Researcher: The target is the putative glyoxalase superfamily protein PhnB: MTRTVFALARYEDPAKAIEFLAAAFGFTAHEVSKDDSGAVVHAELLVGDDMIMIGKGQPGGPGIYVAVDDPDAHHDHAKAAGATITMELVDQSYGSREYGCADIEGNTWFFGTYRP

The starting antibody Fv is: VH: EVKLLESGGGLVQPGGSLKLSCAASGFSVEKVMMNWVRQAPGKGLEWIGEIHLYSNVVNYTPSLKDKFIISRDNAKNTLYLQMIKVRSEDTALYYCVRHRILENLLESWGQGTLVTVSA VL: QAVVTQESALTTSPGETVTLTCRSSTGGRRRRRSGNWVQEKPDHLFTGLIGGTSNRVPGVPARFSGSLIGDKAALTITGAQTEDEAIYFCALRYGFVWVFGGGTKLTVL

A model of the two together, with the target as the first chain:
């Protein structure tokens, strides 16, 4: 299957952000690109069967929703790893159990059981 | 130079407990994701778990969660594996392993410490 | 649950090119495109070789390379040497969990 749309999350410090995303959310570094000074400027992280892109820049883009099988365990793990919970675990009327959080640079994430 | 040295293995009776150590040098254990892996005699590798580089968050292979406790002493630059109520199937060489997240790489392995569980 | 499959054994000769493969049994979009490769030499000496798809550990000889071939991760040894006789494990990461393959015994005759 060929994908056409990829989320792009921006960070002032991409290297540190990638380490957080891997440890807190279980994302896996696939490709990491550095500039001439050795600073990370671009990356691709595996997220289940999908992929997100990481870029250097100002954080604050749209929130990213990720479907997970066990949002309760994911929530507890992410909170312990330093994510800031911005929406408590809740059963939504459209049939999703989900939560929302901010990462170490304030980018917004949602994790839930709903799969469109 | 990165070095990892496991210790604390030996003979233990079924139902007993044992605490393994991994002394690290050449890097700080708090700044990387550290892992325990084991190899039973004549078997392949089994990942036990990891401890997070920014916190004390630990992930385990689900079937092993209640058998082990992974911890870290940053002042001593040492990783630990507490074994609980050991069984004969826990006989194995136990390795600590440094995981480099950006490279997605199980880079550095210790020489292992042997745990033998016998009646 | 994911199962990581490798050839159980391969035989090659000095100077030959040999490719070891590593495949997730779950297939589909979850087919892993990269893997970690680890070498085991006697007696139980483990060394990381390749991370991600193709990231060679510093100090690992250039004859070792990693790639993707279809739905498999691959380790290629270009110009095999007798000291390359070893067991090669691949590992894949799923969320917070590592899963190892069963290992490939490479014989160099």
């Amino acid at each position: 299957m060929t994908r056409t749309v990829f989320a792009l999350a921006r960070y002032e410090d991409p290297a540190k952000a990638i380490e957080f995303l891997a440890a807190a959310f279980g994302f896996t570094a696939h490709e990491v690109s550095k500039d001439d000074s050795g600073a990370v400027v671009h990356a691709e992280l595996l997220v289940g069967d999908d992929m997100i892109m990481i870029g250097k820049g100002q954080p604050g883009g749209p929130g990213i929703y990720v479907a997970v099988d066990d949002p309760d365990a994911h929530h507890d793990h992410a909170k312990a790893a330093g994510a800031t919970i911005t929406m408590e675990l809740v059963d939504q009327s459209y049939g999703s159990r989900e939560y929302g959080c901010a990462d170490i640079e304030g980018n917004t994430w949602f994790f839930g059981t709903y799969r469109p | 130079e990165v070095k990892l040295l496991e210790s604390g293995g030996g003979l233990v009776q079924p139902g007993g407990s044992l605490k393994l150590s991994c002394a690290a040098s050449g890097f700080s254990v708090e700044k990387v994701m550290m892992n325990w892996v084991r190899q039973a005699p004549g078997k392949g590798l089994e990942w036990i778990g990891e401890i997070h580089l920014y916190s004390n968050v630990v992930n385990y292979t689900p079937s092993l969660k209640d058998k082990f406790i992974i911890s870290r002493d940053n002042a001593k630059n040492t990783l630990y594996l507490q074994m609980i109520k050991v069984r004969s199937e826990d006989t194995a060489l136990y390795y600590c392993v440094r995981h480099r997240i950006l490279e997605n790489l199980l880079e550095s392995w210790g020489q292992g410490t042997l745990v033998t569980v016998s009646a | 649950q994911a199962v990581v499959t490798q050839e159980s054994a391969l035989t090659t000769s000095p100077g030959e090119t040999v490719t070891l493969t590593c495949r997730s049994s779950t297939g589909g979009r979850r087919r892993r495109r990269s893997g970690n490769w680890v070498q085991e030499k006697p007696d139980h000496l483990f060394t990381g070789l390749i991370g991600g798809t193709s990231n060679r550990v510093p100090g690992v000889p250039a004859r070792f390379s990693g790639s993707l071939i279809g739905d498999k991760a691959a380790l290629t040894i270009t110009g095999a040497q007798t000291e390359d006789e070893a067991i090669y494990f691949c590992a894949l990461r799923y969320g917070f969990v590592w899963v190892f393959g069963g290992g490939t015994k490479l014989t160099v005759l």

Modeller: All structures and outcomes here are predictions, with no measurements behind them.

Researcher: Numbering each chain sequentially, the first trial changes VL glycine 95 and VL phenylalanine 96 to aspartate. Is this variant worth pursuing for binding?

Modeller: No, it is predicted to bind worse, so the starting design remains the current lead. VL Phe96 rests against target Ala24, Phe25, Gly26 and His77, while VL Gly95 grazes Gly26. The variant sits differently, with VL Asp96 only brushing target Thr28 and Leu46 and VL Asp95 making no lasting contact. Carboxylates probably suit this largely nonpolar patch poorly.

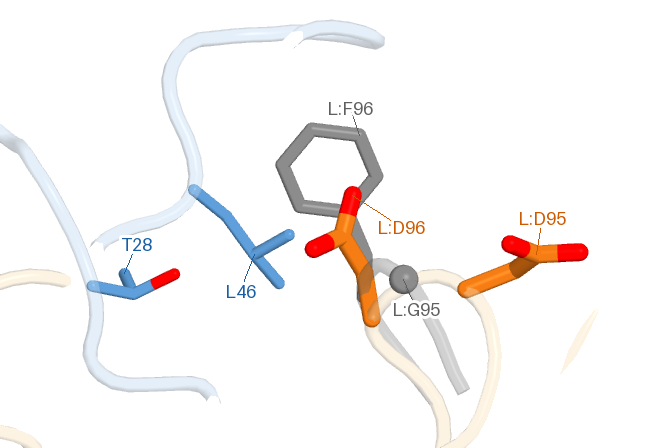
VL glycine 95 and phenylalanine 96 to aspartate, with the old binder overlaid on the new pose, old side chains gray, new ones orange, and target Thr28 and Leu46 blue. Each close-up shows one of several predicted models, with close polar atoms joined by dashes; the description keeps to bonds found in a majority of the models.

Researcher: Is the binder worse than the current lead after VH asparagine 104 to tyrosine, VL arginine 30 to tyrosine and VL phenylalanine 96 to methionine?

Modeller: Yes, predicted binding is far worse. The replacements remove the VL Phe96 ring and VL Arg30's salt bridge to target Asp49, and add bulk where VH Asn104 skims target Thr28 and Ala29. No reliable pose emerges to show which matters most.

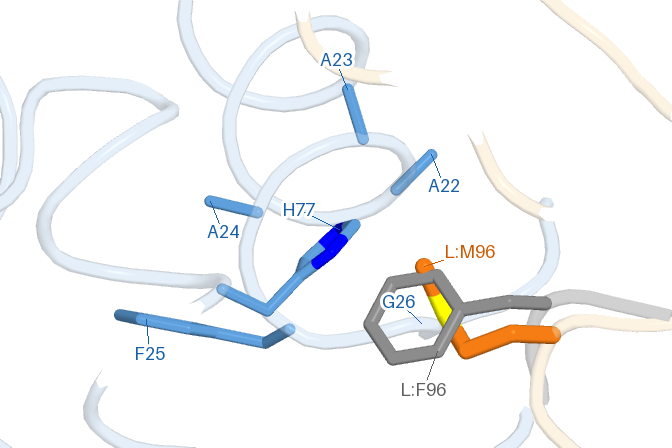
VL phenylalanine 96 to methionine, overlaid on the earlier pose beside target Ala22 through Gly26 and His77.

Researcher: How would VL arginine 33 to leucine, VL serine 34 to alanine and VL threonine 53 to alanine change engagement with the target?

Modeller: They strengthen predicted engagement, making this the current lead. VL Thr53 only grazes target His30, whereas VL Ala53 lies against it and forms a backbone-to-backbone hydrogen bond, perhaps because a smaller side chain lets the backbones approach. VL Leu33 and Ala34 lightly touch target His30 and Leu46, and VL Arg93 gains contact with target Thr28. No replacement can take sole credit.

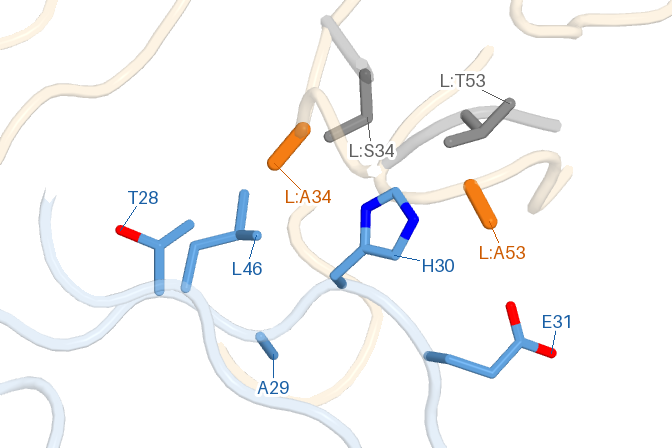
VL serine 34 and threonine 53 to alanine, with target Thr28 through Glu31 and Leu46.

Researcher: Is a variant with VH leucine 53 to proline, VL arginine 32 to valine and VL alanine 53 to threonine worth pursuing?

Modeller: No, it is expected to bind worse. VH Leu53's contact with target Glu19 disappears, as does VL Arg32's with target Met51, and VL Thr53 lacks the backbone bond to target His30. VH Met33 also leaves target Ala23. Closer contact between VL Leu33 and target Leu46 apparently cannot compensate.

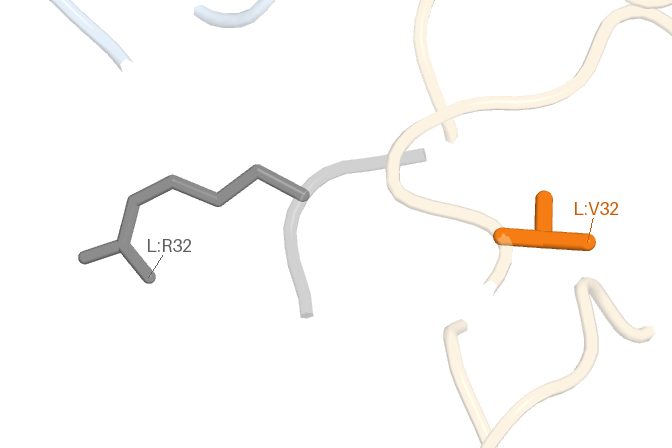
VL arginine 32 to valine, with the old binder overlaid on the new pose.

Researcher: Do VL arginine 32 to leucine and VL glycine 95 to glutamate make a worse binder than the current lead?

Modeller: No, modelled binding is about the same, and neither is kept. VL Leu32 gives up target Met51, and VL Glu95 just brushes target Gly26. VH Glu103 loses a salt bridge to target Lys34, but VH His52 gains a hydrogen bond to target His77, so gains and losses may cancel.

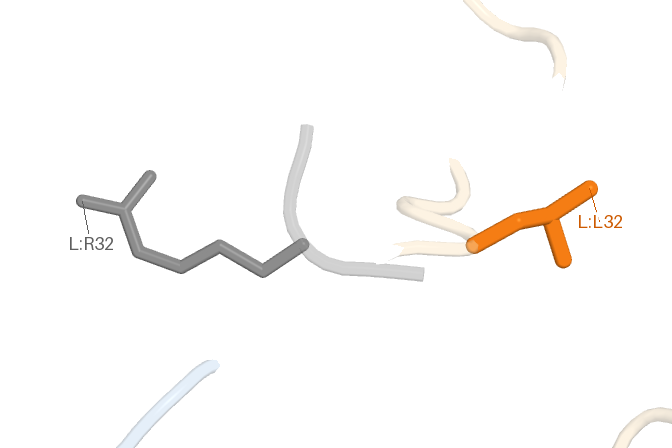
VL arginine 32 to leucine, with the old binder superimposed on the new pose.

Researcher: What happens to engagement with VL leucine 33 to histidine, VL glycine 95 to threonine and VL phenylalanine 96 to valine?

Modeller: Predicted engagement weakens greatly, and no trustworthy pose remains. Valine may be too short to cover VL Phe96's patch, and histidine brings polarity near target Leu46, but the effects cannot be separated.

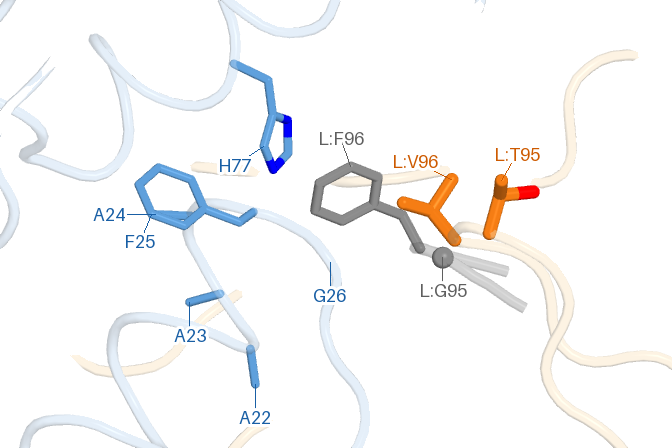
VL phenylalanine 96 to valine and glycine 95 to threonine, overlaid on the earlier pose near target Ala22 through Gly26 and His77.

Researcher: Is VH histidine 52 to glutamine with VL glycine 95 to alanine worth pursuing?

Modeller: Not for binding, which is predicted to be essentially unchanged, so the current lead stays. VH Gln52 keeps histidine's contact with target Ala23 and adds a hydrogen bond to target His77, while VL Ala95 skims target Gly26. An extra hydrogen bond need not help, since polar groups must shed water to form it.

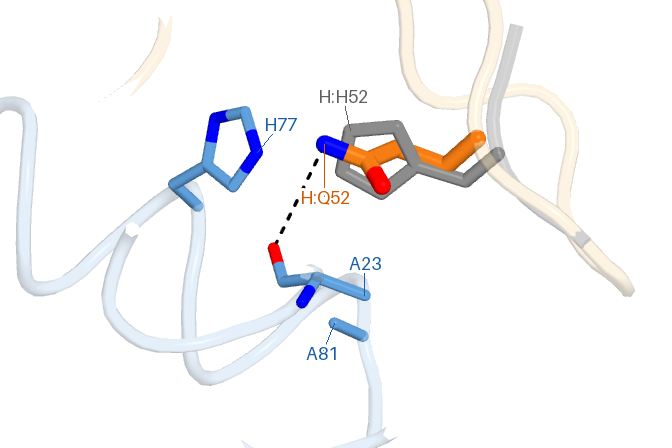
VH histidine 52 to glutamine, with target Ala23, His77 and Ala81.

Researcher: Is binding worse after VH histidine 52 to glutamine, VL arginine 32 to valine, VL alanine 53 to threonine and VL glycine 95 to serine?

Modeller: Yes, computed binding is worse. VH Gln52 again bonds to target His77, but VL Val32 loses target Met51, and VH Glu103 loses its salt bridge. VL Thr53 hydrogen-bonds to target His30 without alanine's close fit and backbone pairing. Both trials restoring this threonine fare worse, though both also carry VL Val32.

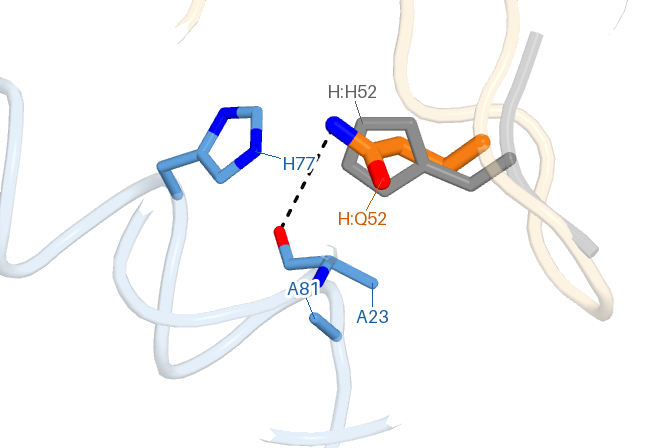
VH histidine 52 to glutamine, beside target Ala23, His77 and Ala81.

Researcher: How would VL glycine 52 to valine, VL glycine 95 to histidine and VL phenylalanine 96 to methionine affect engagement?

Modeller: They are predicted to weaken it. VL Val52 settles against target His30 and Glu31, but VL Ala53 loses its snug fit on His30. VL His95 only grazes target Gly48. VL Met96 retains target Phe25, Gly26 and His77 but misses Ala24, suggesting that a flexible chain imitates the flat ring imperfectly.

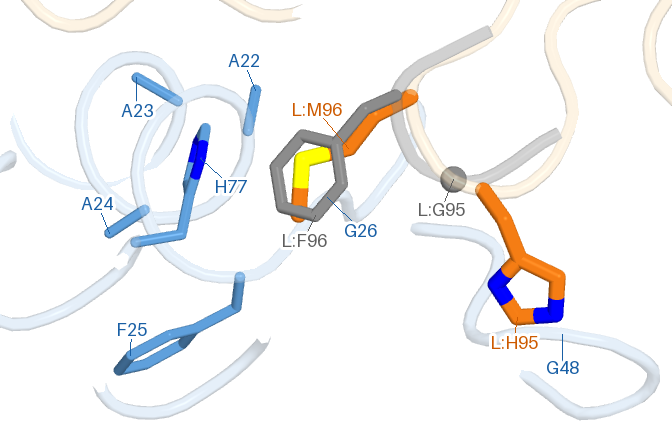
VL phenylalanine 96 to methionine and glycine 95 to histidine, with target Ala22 through Gly26, Gly48 and His77.

Researcher: Is it worth pursuing VH leucine 102 to isoleucine with VL glycine 52 to asparagine, VL glycine 95 to tryptophan and VL phenylalanine 96 to asparagine?

Modeller: No, expected binding is far worse. In the current lead, VH Leu102 lies against target Ala15 and Ile18, and both VL glycines skim the target. Altered branching, crowding or the missing VL Phe96 ring could each hurt, but the pose is too uncertain to tell.

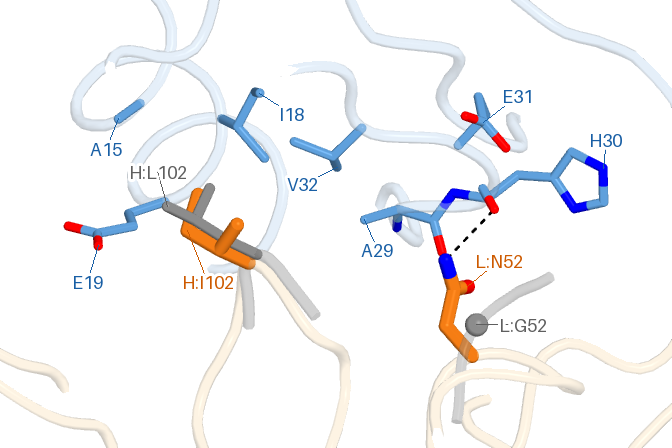
VH leucine 102 to isoleucine and VL glycine 52 to asparagine, with target Ala15, Ile18, Glu19 and Ala29 through Val32.

Researcher: Does the binder fall behind the current lead with VH leucine 53 to histidine, VH isoleucine 101 to methionine, VL arginine 32 to serine and VL glycine 95 to alanine?

Modeller: Yes, it is predicted to bind worse. VH Met101 keeps target Glu19 and Ala22 and adds Ala23, while VL Ala95 changes little. However, VH His53 only brushes Glu19, and VL Ser32 trades target Met51 for glancing contacts with Leu46 and Asp49. As with proline, losing VH Leu53's fit against Glu19 may contribute.

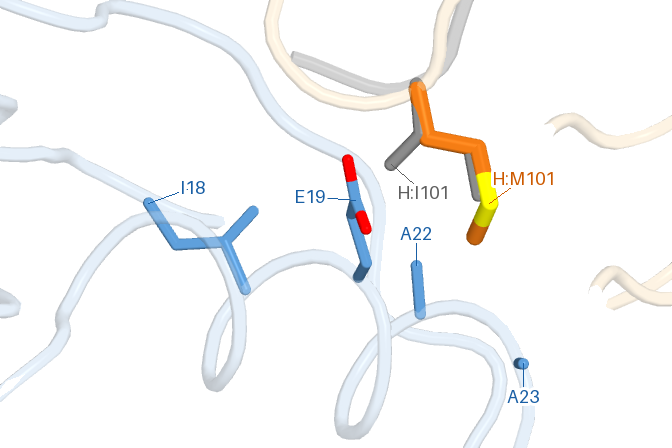
VH isoleucine 101 to methionine, with target Ile18, Glu19, Ala22 and Ala23.

Researcher: How does engagement respond to VH histidine 52 to glutamine, VL arginine 32 to glycine, and VL glycines 35 and 95 to alanine?

Modeller: Modelled engagement strengthens, and this becomes the current lead. VH Gln52 hydrogen-bonds to target His77 and the backbone of Ala23. VL Arg30 gains a backbone hydrogen bond to target Asp49 and contact with Asp50, despite nearing positively charged target Arg3. VH Gln52 with VL Ala95 makes no clear difference in the earlier trial, which points to VL Gly32, VL Ala35 or both in this combination. Neither steadily touches the target, so they may reshape their loop.

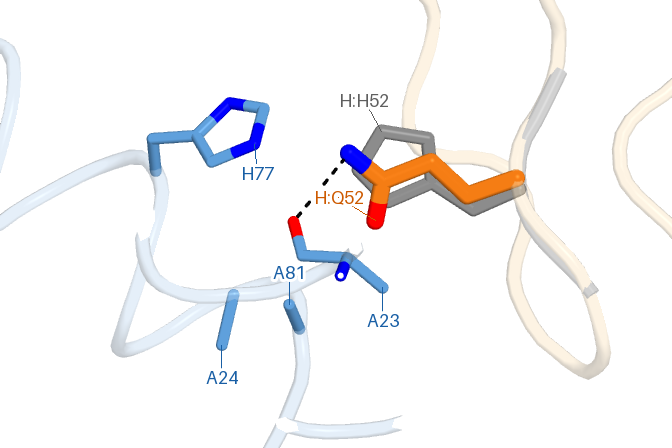
VH histidine 52 to glutamine, with target Ala23, Ala24, His77 and Ala81.

Researcher: Is VH serine 55 to asparagine with VH arginine 100 to leucine worth pursuing?

Modeller: Yes, predicted binding improves, and both join the current lead. Unlike the shorter serine, VH Asn55 reaches Ala81 on a target helix, and VH Val57 gains contact there too. Neither side chain at VH position 100 holds a target contact, so any contribution is probably indirect.

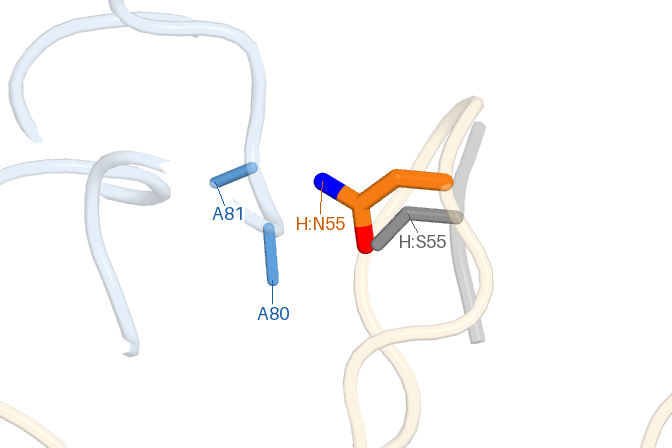
VH serine 55 to asparagine, with target Ala80 and Ala81.

Researcher: Is binding worse after VH lysine 31 to aspartate, VH asparagine 56 to aspartate and VH leucine 100 to glutamine?

Modeller: Yes, it is predicted to be worse. None of these positions steadily touches the target before or after. VH Ile101 loses target Ala22, but VH Met33 gains it, and VH Tyr54 gains target Phe20 and Ala23. The contacts do not explain the decline.

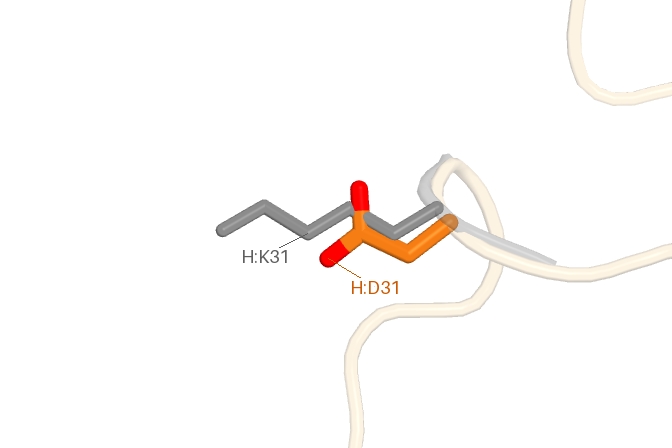
VH lysine 31 to aspartate.

Researcher: Which design is best overall?

Modeller: It carries VH Gln52, Asn55 and Leu100 with VL Gly32, Leu33, Ala34, Ala35, Ala53 and Ala95. Its interface is confidently modelled, and it is predicted to bind far better than the start: VH: EVKLLESGGGLVQPGGSLKLSCAASGFSVEKVMMNWVRQAPGKGLEWIGEIQLYNNVVNYTPSLKDKFIISRDNAKNTLYLQMIKVRSEDTALYYCVRHLILENLLESWGQGTLVTVSA VL: QAVVTQESALTTSPGETVTLTCRSSTGGRRRGLAANWVQEKPDHLFTGLIGGASNRVPGVPARFSGSLIGDKAALTITGAQTEDEAIYFCALRYAFVWVFGGGTKLTVL

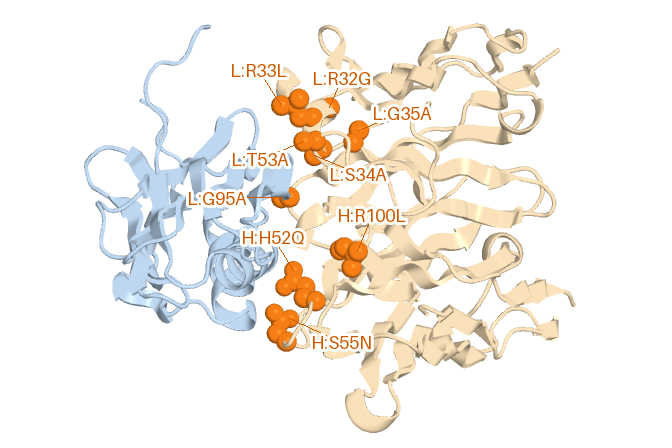
The whole final complex, with the target pale blue, the binder pale orange and side chains differing from the start as orange spheres.

Researcher: What does this target want from a binder?

Modeller: The predictions favor nonpolar side chains against its helices: VH Met33, Leu53, Ile101 and Leu102 along target Ala15 to Ala23, and VH Val57 by target His77, Ala80 and Ala81. Amides complement them, with VH Gln52, Asn55 and Asn59 meeting target Ala23, Ala81 and His77 respectively.

In VL, they favor aromatic Phe96 against target Ala24 to Gly26 and His77, small Ala53 pairing backbones with target His30, nonpolar Leu33 on target Leu46, and a loop that lets Arg29 and Arg30 hydrogen-bond to target Asp49. They disfavor replacing VL Phe96 or VH Leu53, or enlarging VL Gly52 or Ala53, although each warning rests on trials with several replacements at once.